# Substitutions in a nanobody against a DUF370 protein

The target was a DUF370 domain-containing protein from Eubacteriales: MIYMYIHIGGDITLPSDKIIGIFDIEKTSVNKDVNDYLMKLQKQGRIYYVSYDMPKSFIVTKDYVYISNVSVFTLKRRFADNEIRSEI

The starting binder was a nanobody (VHH): QVQLVESGGGLVQAGGSLRLSCAASGFDFRLYNMAWFRRAPGKEREFVAAIRAFTGRTYYADSVKGRFTISRDHAKNTVSLQMNSLRPEDTAVYYCAALFDFQDGTVDPDLYDYWGQGTRVTVSA

A model of the two together, with the target as the first chain:
């Protein structure tokens, strides 16, 4: 299913079907396996900061983790709005 | 090549102060929680303080709250521990540690990715 796009901060817009997860930087607990995966991506240079503003969320895709200044609440609302529109 | 290099340890009288510093290199400092642990003679490593990567939120062991302050300097890639009102029971080797983790408040030394070699603090009565 295509192929709505989600603005995640800065100049970055992602296809919604590429997003594996959206996480709150302060509140999210990730288990060790997920954290090891994120560390692997970090070592491969695949952590992308969308802005210099205070980080609020991180967005996991297959290829990159994006550190975003947009709140999880806002991102999830954008995601839900796209799901409604894609059904129409 | 990751390096964590502690400095600032020494001998001080009870009630005195010391400031420890840890210089970090070889990794993206912005992504790592930084912490201080200590090991007293004959004891296990004990959590002292941590400062979270993104938010700068700080966490302290109950035994040091109000006396110790952790801080970090992103321009210099350093983390510091200001230790005031020192007591003989604060005598230990102090270690700087780094953790790539999006979680809060880990006090478990086995989870930390990188370690310094330590700096000795001795507090005389």
């Amino acid at each position: 299913m295509i192929y709505m796009y989600i603005h995640i901060g800065g100049d970055i817009t992602l296809p919604s079907d590429k997003i594996i997860g959206i996480f709150d930087i302060e509140k999210t607990s990730v288990n060790k396996d997920v954290n090891d995966y994120l560390m692997k991506l970090q070592k491969q240079g695949r952590i992308y900061y969308v802005s210099y503003d205070m980080p609020k969320s991180f967005i996991v895709t297959k290829d990159y983790v994006y550190i975003s200044n947009v709140s999880v609440f806002t991102l999830k609302r954008r995601f839900a709005d796209n799901e409604i529109r894609s059904e129409i | 090549q990751v390096q964590l290099v502690e400095s600032g340890g020494g001998l001080v009288q009870a009630g005195g102060s010391l400031r420890l510093s840890c210089a970090a290199s070889g990794f993206d400092f912005r992504l790592y929680n930084m912490a201080w642990f200590r090991r007293a003679p004959g004891k296990e490593r004990e959590f002292v303080a941590a400062i979270r990567a993104f938010t700068g939120r700080t966490y302290y062991a109950d035994s040091v709250k109000g006396r110790f302050t952790i801080s970090r300097d992103h321009a210099k890639n350093t983390v510091s521990l200001q230790m005031n009102s020192l007591r003989p029971e604060d005598t230990a080797v102090y270690y700087c540690a780094a953790l790539f983790d999006f979680q809060d408040g880990t006090v478990d030394p086995d989870l930390y990715d990188y370690w310094g070699q330590g700096t000795r603090v001795t507090v005389s009565a």

The site spanned helical target residues, including Ile25, Leu38, Met39 and Gln42, the strand residues Tyr49 and Ile67, and a loop containing Pro55. Numbering is sequential along each chain and follows no antibody scheme.

All structures and binding changes were computer predictions, not laboratory measurements. Each trial made substitutions in the baseline, the best nanobody up to that point.

## Trial 1: L31V, Q103R and D104I

In CDR1, Leu31 lay against target Gln42, Ile47 and Tyr49. In CDR3, Gln103 touched target Ser29 and Val30, hydrogen-bonding to the latter's backbone, while Asp104 grazed target Glu26.

Predicted binding improved, and all three substitutions entered the baseline. The nanobody shifted: Val31 met target Tyr49 and Tyr52, Arg103 met target Ser29, Val30 and Asn35, and Ile104 had no lasting partner. Binder Arg30 and Phe54 also reached target Tyr52, while binder Arg52 lost its hydrogen bonds to the target backbone. Removing a negative charge near target Glu26 may have helped, but the individual contributions could not be separated.

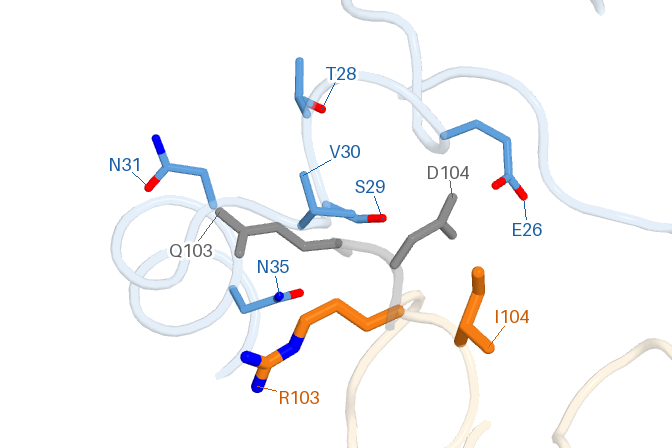
Q103R and D104I near target Glu26, Ser29, Val30 and Asn35, with old side chains gray, new ones orange and target residues blue. Here and below, any dashes link polar atoms that lie close in one sampled model; only those that persist from model to model count as bonds in the text.

## Trial 2: Y32H and R103N

Tyr32 of CDR1 brushed target Met39 and Gln42, and Arg103 rested on target Ser29, Val30 and Asn35. The predicted effect was strongly negative. The variant could not be placed reliably, so its contacts were unknown, but both shorter side chains may have offered too little packing surface.

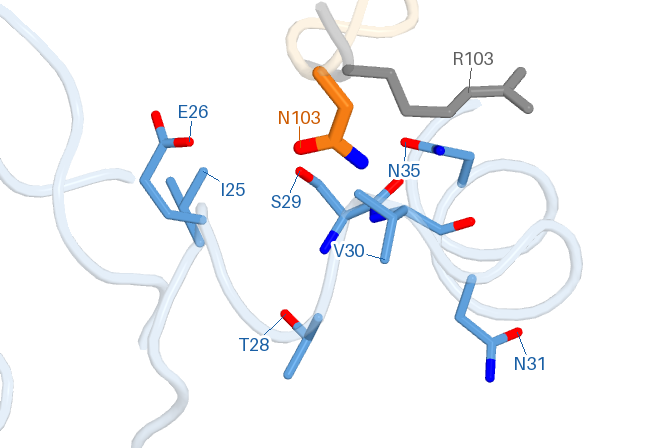
R103N, overlaid on the baseline pose, near target Ser29, Val30 and Asn35.

## Trial 3: D101M and R103E

Asp101 and Arg103, both in CDR3, shared target Asn35 as a partner. The calculation disfavored the pair of substitutions and gave no dependable binding geometry. Reversing the charge at position 103 was a possible cause, though the methionine was not tested alone.

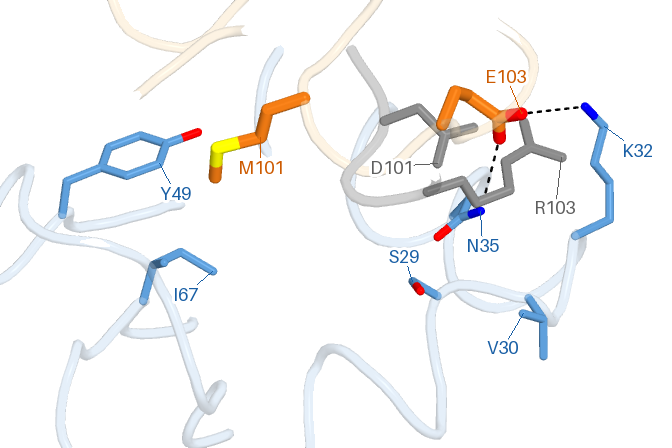
R103E and D101M near target Ser29, Val30, Asn35 and Tyr49.

## Trial 4: F54A and Y114T

Phe54 of CDR2 sat against target Tyr49, Tyr52 and Pro55, whereas Tyr114 of CDR3 only skimmed target Lys43. Predicted binding was greatly reduced, and the docking became uncertain. Aromatic rings pack well against tyrosine and proline, so losing Phe54 seemed the likelier cause, although both positions lost a ring.

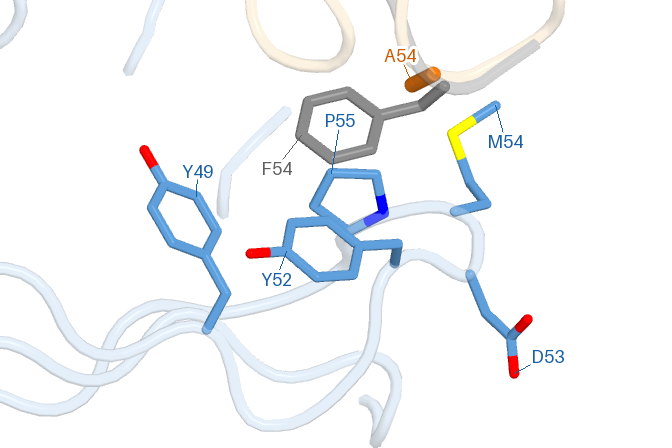
F54A, overlaid on the baseline pose, near target Tyr49, Tyr52 and Pro55.

## Trial 5: F54L and T55H

Phe54 was replaced along with its neighbor Thr55, which touched target Met54. The variant was far inferior by the score and lacked a trustworthy pose. Leucine is hydrophobic but may have been a poor match for a surface that suited a flat ring; alternatively, histidine may have crowded the target loop.

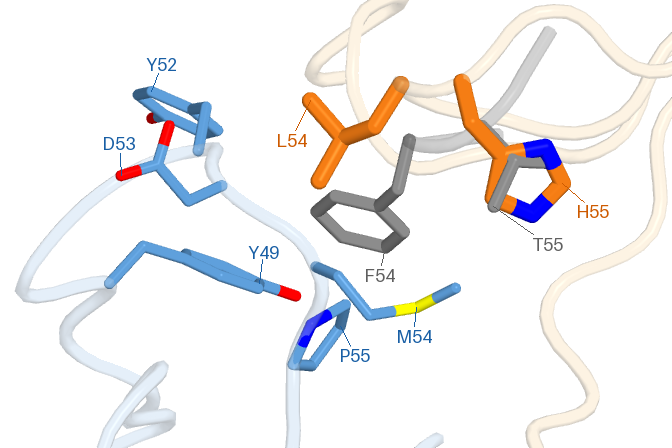
F54L and T55H, overlaid on the baseline pose, near target Tyr52, Met54 and Pro55.

## Trial 6: R30V, F54W and T55N

Arg30 of CDR1 both packed against and hydrogen-bonded to target Tyr52, while Phe54 and Thr55 contacted the same target loop. Together the substitutions were expected to hurt badly. No reliable complex emerged. Valine's side chain cannot hydrogen-bond and tryptophan needs more room than phenylalanine, so either could have disturbed the fit.

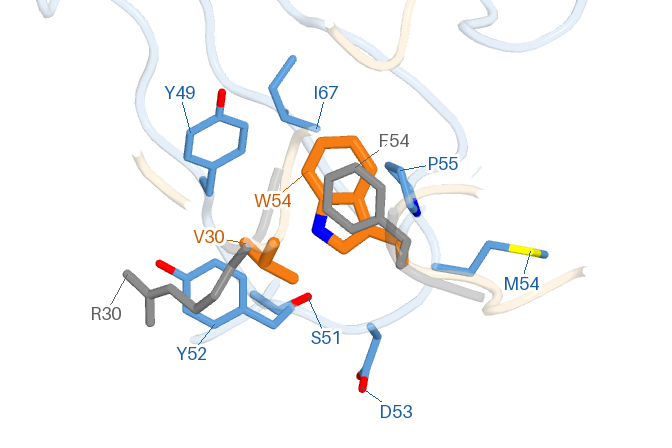
F54W and R30V near target Tyr49, Tyr52 and Pro55.

## Trial 7: D28M, R30M and D113Y

Asp28 and Arg30 of CDR1 each hydrogen-bonded to target Tyr52, and Asp113 of CDR3 lay against target Met39. The calculation strongly disfavored this set, leaving the nanobody's position unresolved. The two methionines probably could not replace the polar bonds, though the bulky Tyr113 may also have contributed.

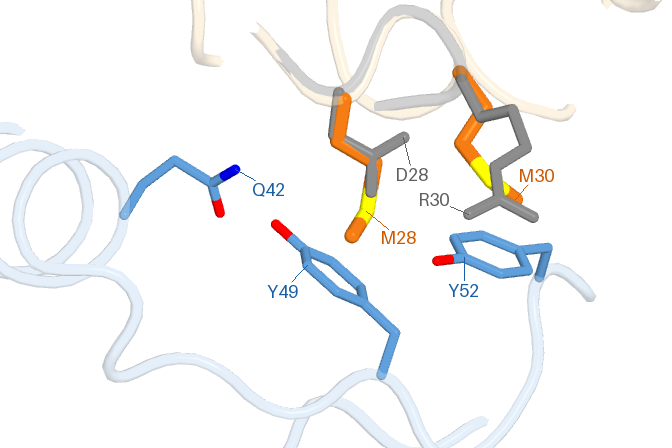
D28M and R30M, overlaid on the baseline pose, near target Gln42, Tyr49 and Tyr52.

## Trial 8: R30P and D101L

Arg30 engaged target Tyr52, and Asp101 touched target Asn35. Predicted binding was sharply reduced, with no dependable contacts to inspect. Proline lacks arginine's hydrogen-bond donors and restricts the backbone, which might have unsettled CDR1. The leucine's share was unknown.

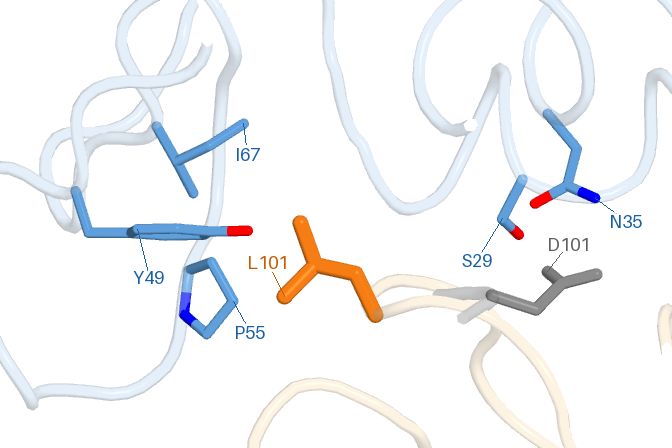
D101L near target Asn35, Tyr49, Pro55 and Ile67.

## Trial 9: Y32L

This single substitution replaced Tyr32, which made only glancing contact with target Met39 and Gln42. Its predicted effect was strongly negative, and the binding mode became uncertain. Such faint contacts did not explain the loss. Since the histidine variant in trial 2 also fared poorly, tyrosine may have supported the shape of the binding loops.

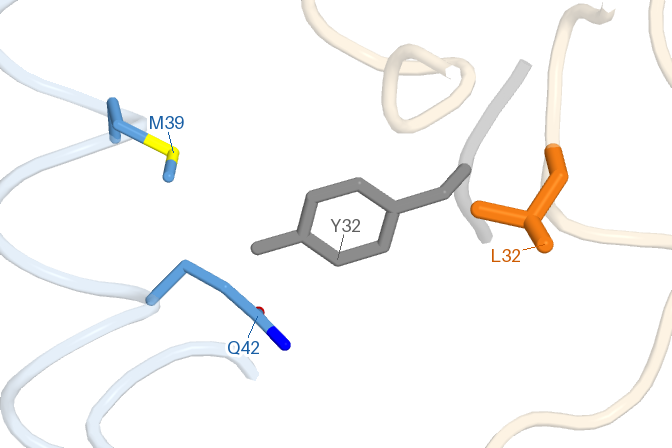
Y32L near target Met39 and Gln42.

## Trial 10: F102V and R103K

Phe102 of CDR3 lay among the hydrophobic target residues Ile25, Leu38, Pro55 and Ile67, with Arg103 against target Ser29, Val30 and Asn35. By the score, the variant was far inferior, and it could not be docked with confidence. Valine may have been too small to cover the patch, while lysine kept the charge but lacked arginine's flat guanidinium group. The baseline remained the design from trial 1.

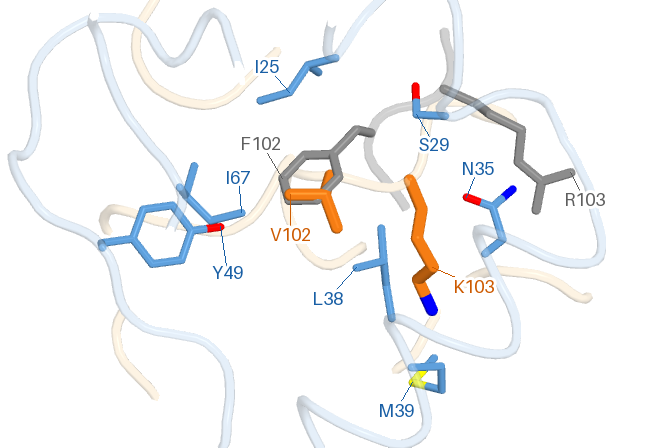
F102V and R103K near target Ile25, Ser29, Asn35, Leu38 and Ile67.

## Trial 11: D101W

Asp101, a small charged residue in CDR3, touched only target Asn35. With tryptophan there, predicted binding improved greatly, and the variant became the baseline.

Trp101 packed against target Ile25, Tyr49, Pro55 and Ile67 and hydrogen-bonded to Tyr49. Binder Phe102 gave up target Ile67 and gained target Thr28, Ser29 and Val34. Binder Val31 lost touch with target Tyr52, as did binder Arg103 with target Ser29.

The indole probably suited this patch because it combines a broad nonpolar face with a hydrogen-bond donor. Methionine and leucine lack that combination, although accompanying substitutions had obscured their own effects here.

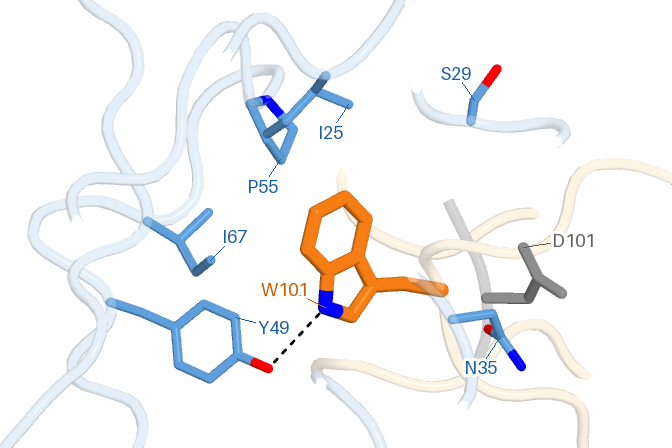
D101W near target Ile25, Tyr49, Pro55 and Ile67.

## Trial 12: V107I

Val107 of CDR3 had no persistent contact with the target. Predicted binding was essentially unchanged, and the substitution was not kept. Ile107 found no partner either, so its extra carbon presumably added nothing to the interface.

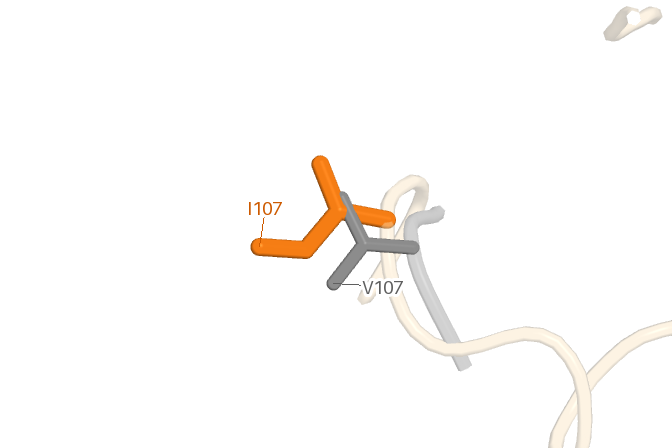
V107I, with no target residue close enough to draw.

## Trial 13: F29I

Phe29 sat in CDR1 without a regular target partner. The predicted effect was about neutral, so the baseline stayed. Ile29 also remained off the target, and although binder Val31 regained target Tyr52, that contact brought no evident benefit.

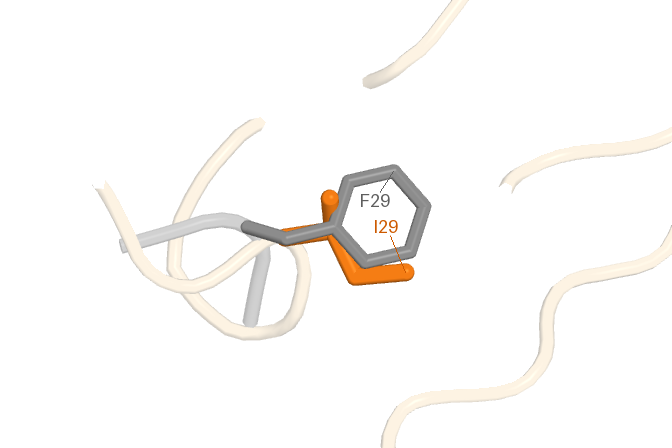
F29I, with no target residue near enough to show.

## Trial 14: D113F

Asp113 lay against target Met39. Phenylalanine in its place was expected to hurt and was not adopted. Phe113 still touched the same methionine, normally a good partner for an aromatic ring, so the contacts did not explain the result.

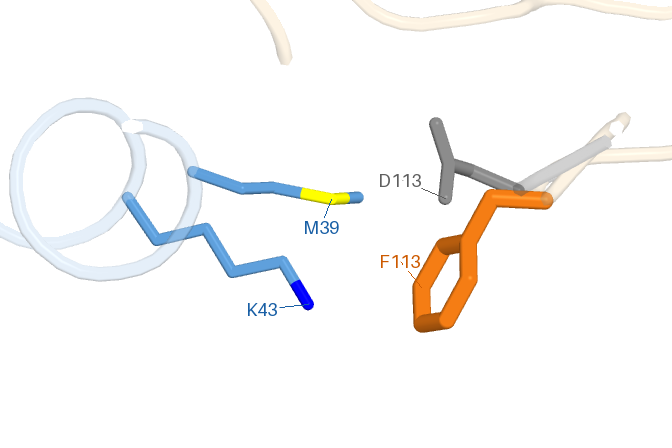
D113F near target Met39 and Lys43.

## Trial 15: W101P

Trp101 covered target Ile25, Tyr49, Pro55 and Ile67. The calculation heavily disfavored proline and yielded no credible pose. Losing the indole's packing and its hydrogen bond to target Tyr49 was the likely reason, perhaps compounded by backbone strain in CDR3.

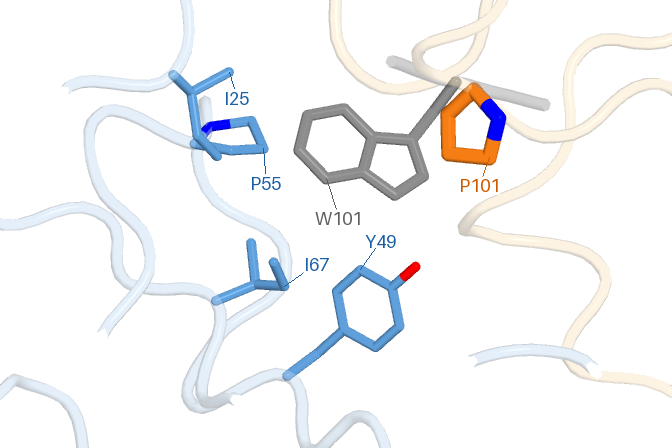
W101P near target Ile25, Tyr49, Pro55 and Ile67.

## Trial 16: F29I and G105D

Neither Phe29 in CDR1 nor Gly105 in CDR3 consistently touched the target. The predicted effect was positive, and both substitutions joined the baseline.

Neither new residue made a lasting contact, and binder Val31 again regained target Tyr52. F29I alone had produced that contact without benefit, which pointed to Asp105, either by itself or together with Ile29. Replacing a flexible glycine might have steadied CDR3, but the contacts offered no explanation.

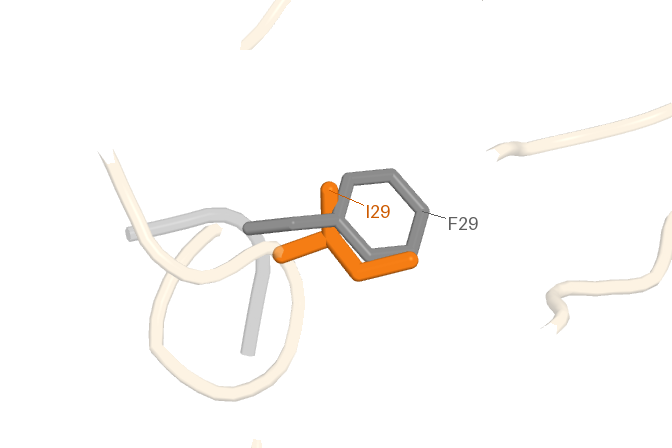
F29I, with no target residue within drawing range.

## Trial 17: R30V, T55F and D113L

Arg30 hydrogen-bonded to target Tyr52, Thr55 now only brushed target Met54, and Asp113 touched target Met39. Predicted binding was much reduced, and no reliable arrangement was found. All three polar side chains had become hydrophobic. Losing the Arg30 hydrogen bond was a plausible cause, since every variant lacking that arginine fared poorly, but it was never replaced alone.

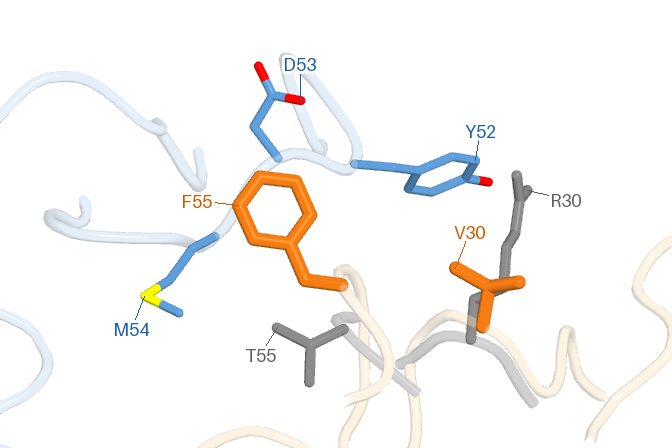
R30V and T55F near target Tyr52, Asp53 and Met54.

## Trial 18: V31F, W101L and D108R

Val31 rested on target Tyr49 and Tyr52, Trp101 covered the patch around target Ile25 and Ile67, and Asp108 of CDR3 had no stable target contact. This combination was far inferior by the score, and its placement was uncertain. Leucine probably could not stand in for the indole, though added bulk at position 31 or the reversed charge at 108 may also have mattered.

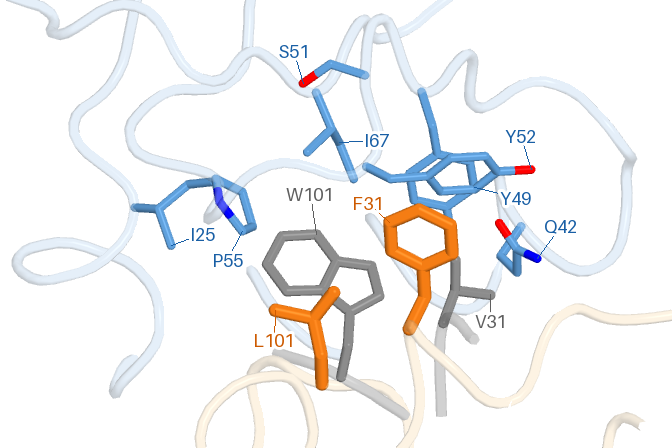
V31F and W101L near target Ile25, Tyr49, Tyr52 and Ile67.

## The final design

The best design overall was the baseline from trial 16: QVQLVESGGGLVQAGGSLRLSCAASGFDIRVYNMAWFRRAPGKEREFVAAIRAFTGRTYYADSVKGRFTISRDHAKNTVSLQMNSLRPEDTAVYYCAALFWFRIDTVDPDLYDYWGQGTRVTVSA

It carried F29I, L31V, D101W, Q103R, D104I and G105D. Its predicted binding was greatly improved over the start, and its interface was modelled with confidence.

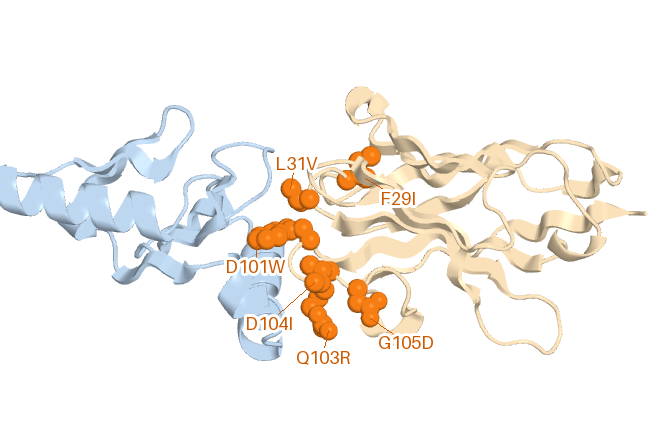
The final complex, with the target pale blue, the binder pale orange and side chains that differ from the start as orange spheres.

## What this target wants from a binder

The predictions favored an aromatic core in CDR3. The clearest evidence was for Trp101, which covered target Ile25, Pro55 and Ile67 and hydrogen-bonded to target Tyr49. Beside it, Phe102 lay along target Thr28, Ser29, Val34, Asn35 and Leu38, while Phe100, never varied, met target Leu38, Met39 and Gln42.

Around target Tyr49 and Tyr52, the favored binders offered a hydrogen-bonding Arg30, a compact Val31 and the flat ring of Phe54. They also kept Arg103 against target Asn35, and Tyr32, Asp113 and Tyr114 around target Met39. Most of these preferences came from combined substitutions and were therefore less certain. Asp105 appeared to help without a steady target contact.

The calculation disfavored proline at binder position 101, leucine at 32 and phenylalanine at 113, along with every combination that replaced Arg30, Phe54, Phe102 or Arg103. Added hydrophobic bulk was expected to help most where it reached the target's nonpolar patch, and brought no general advantage elsewhere.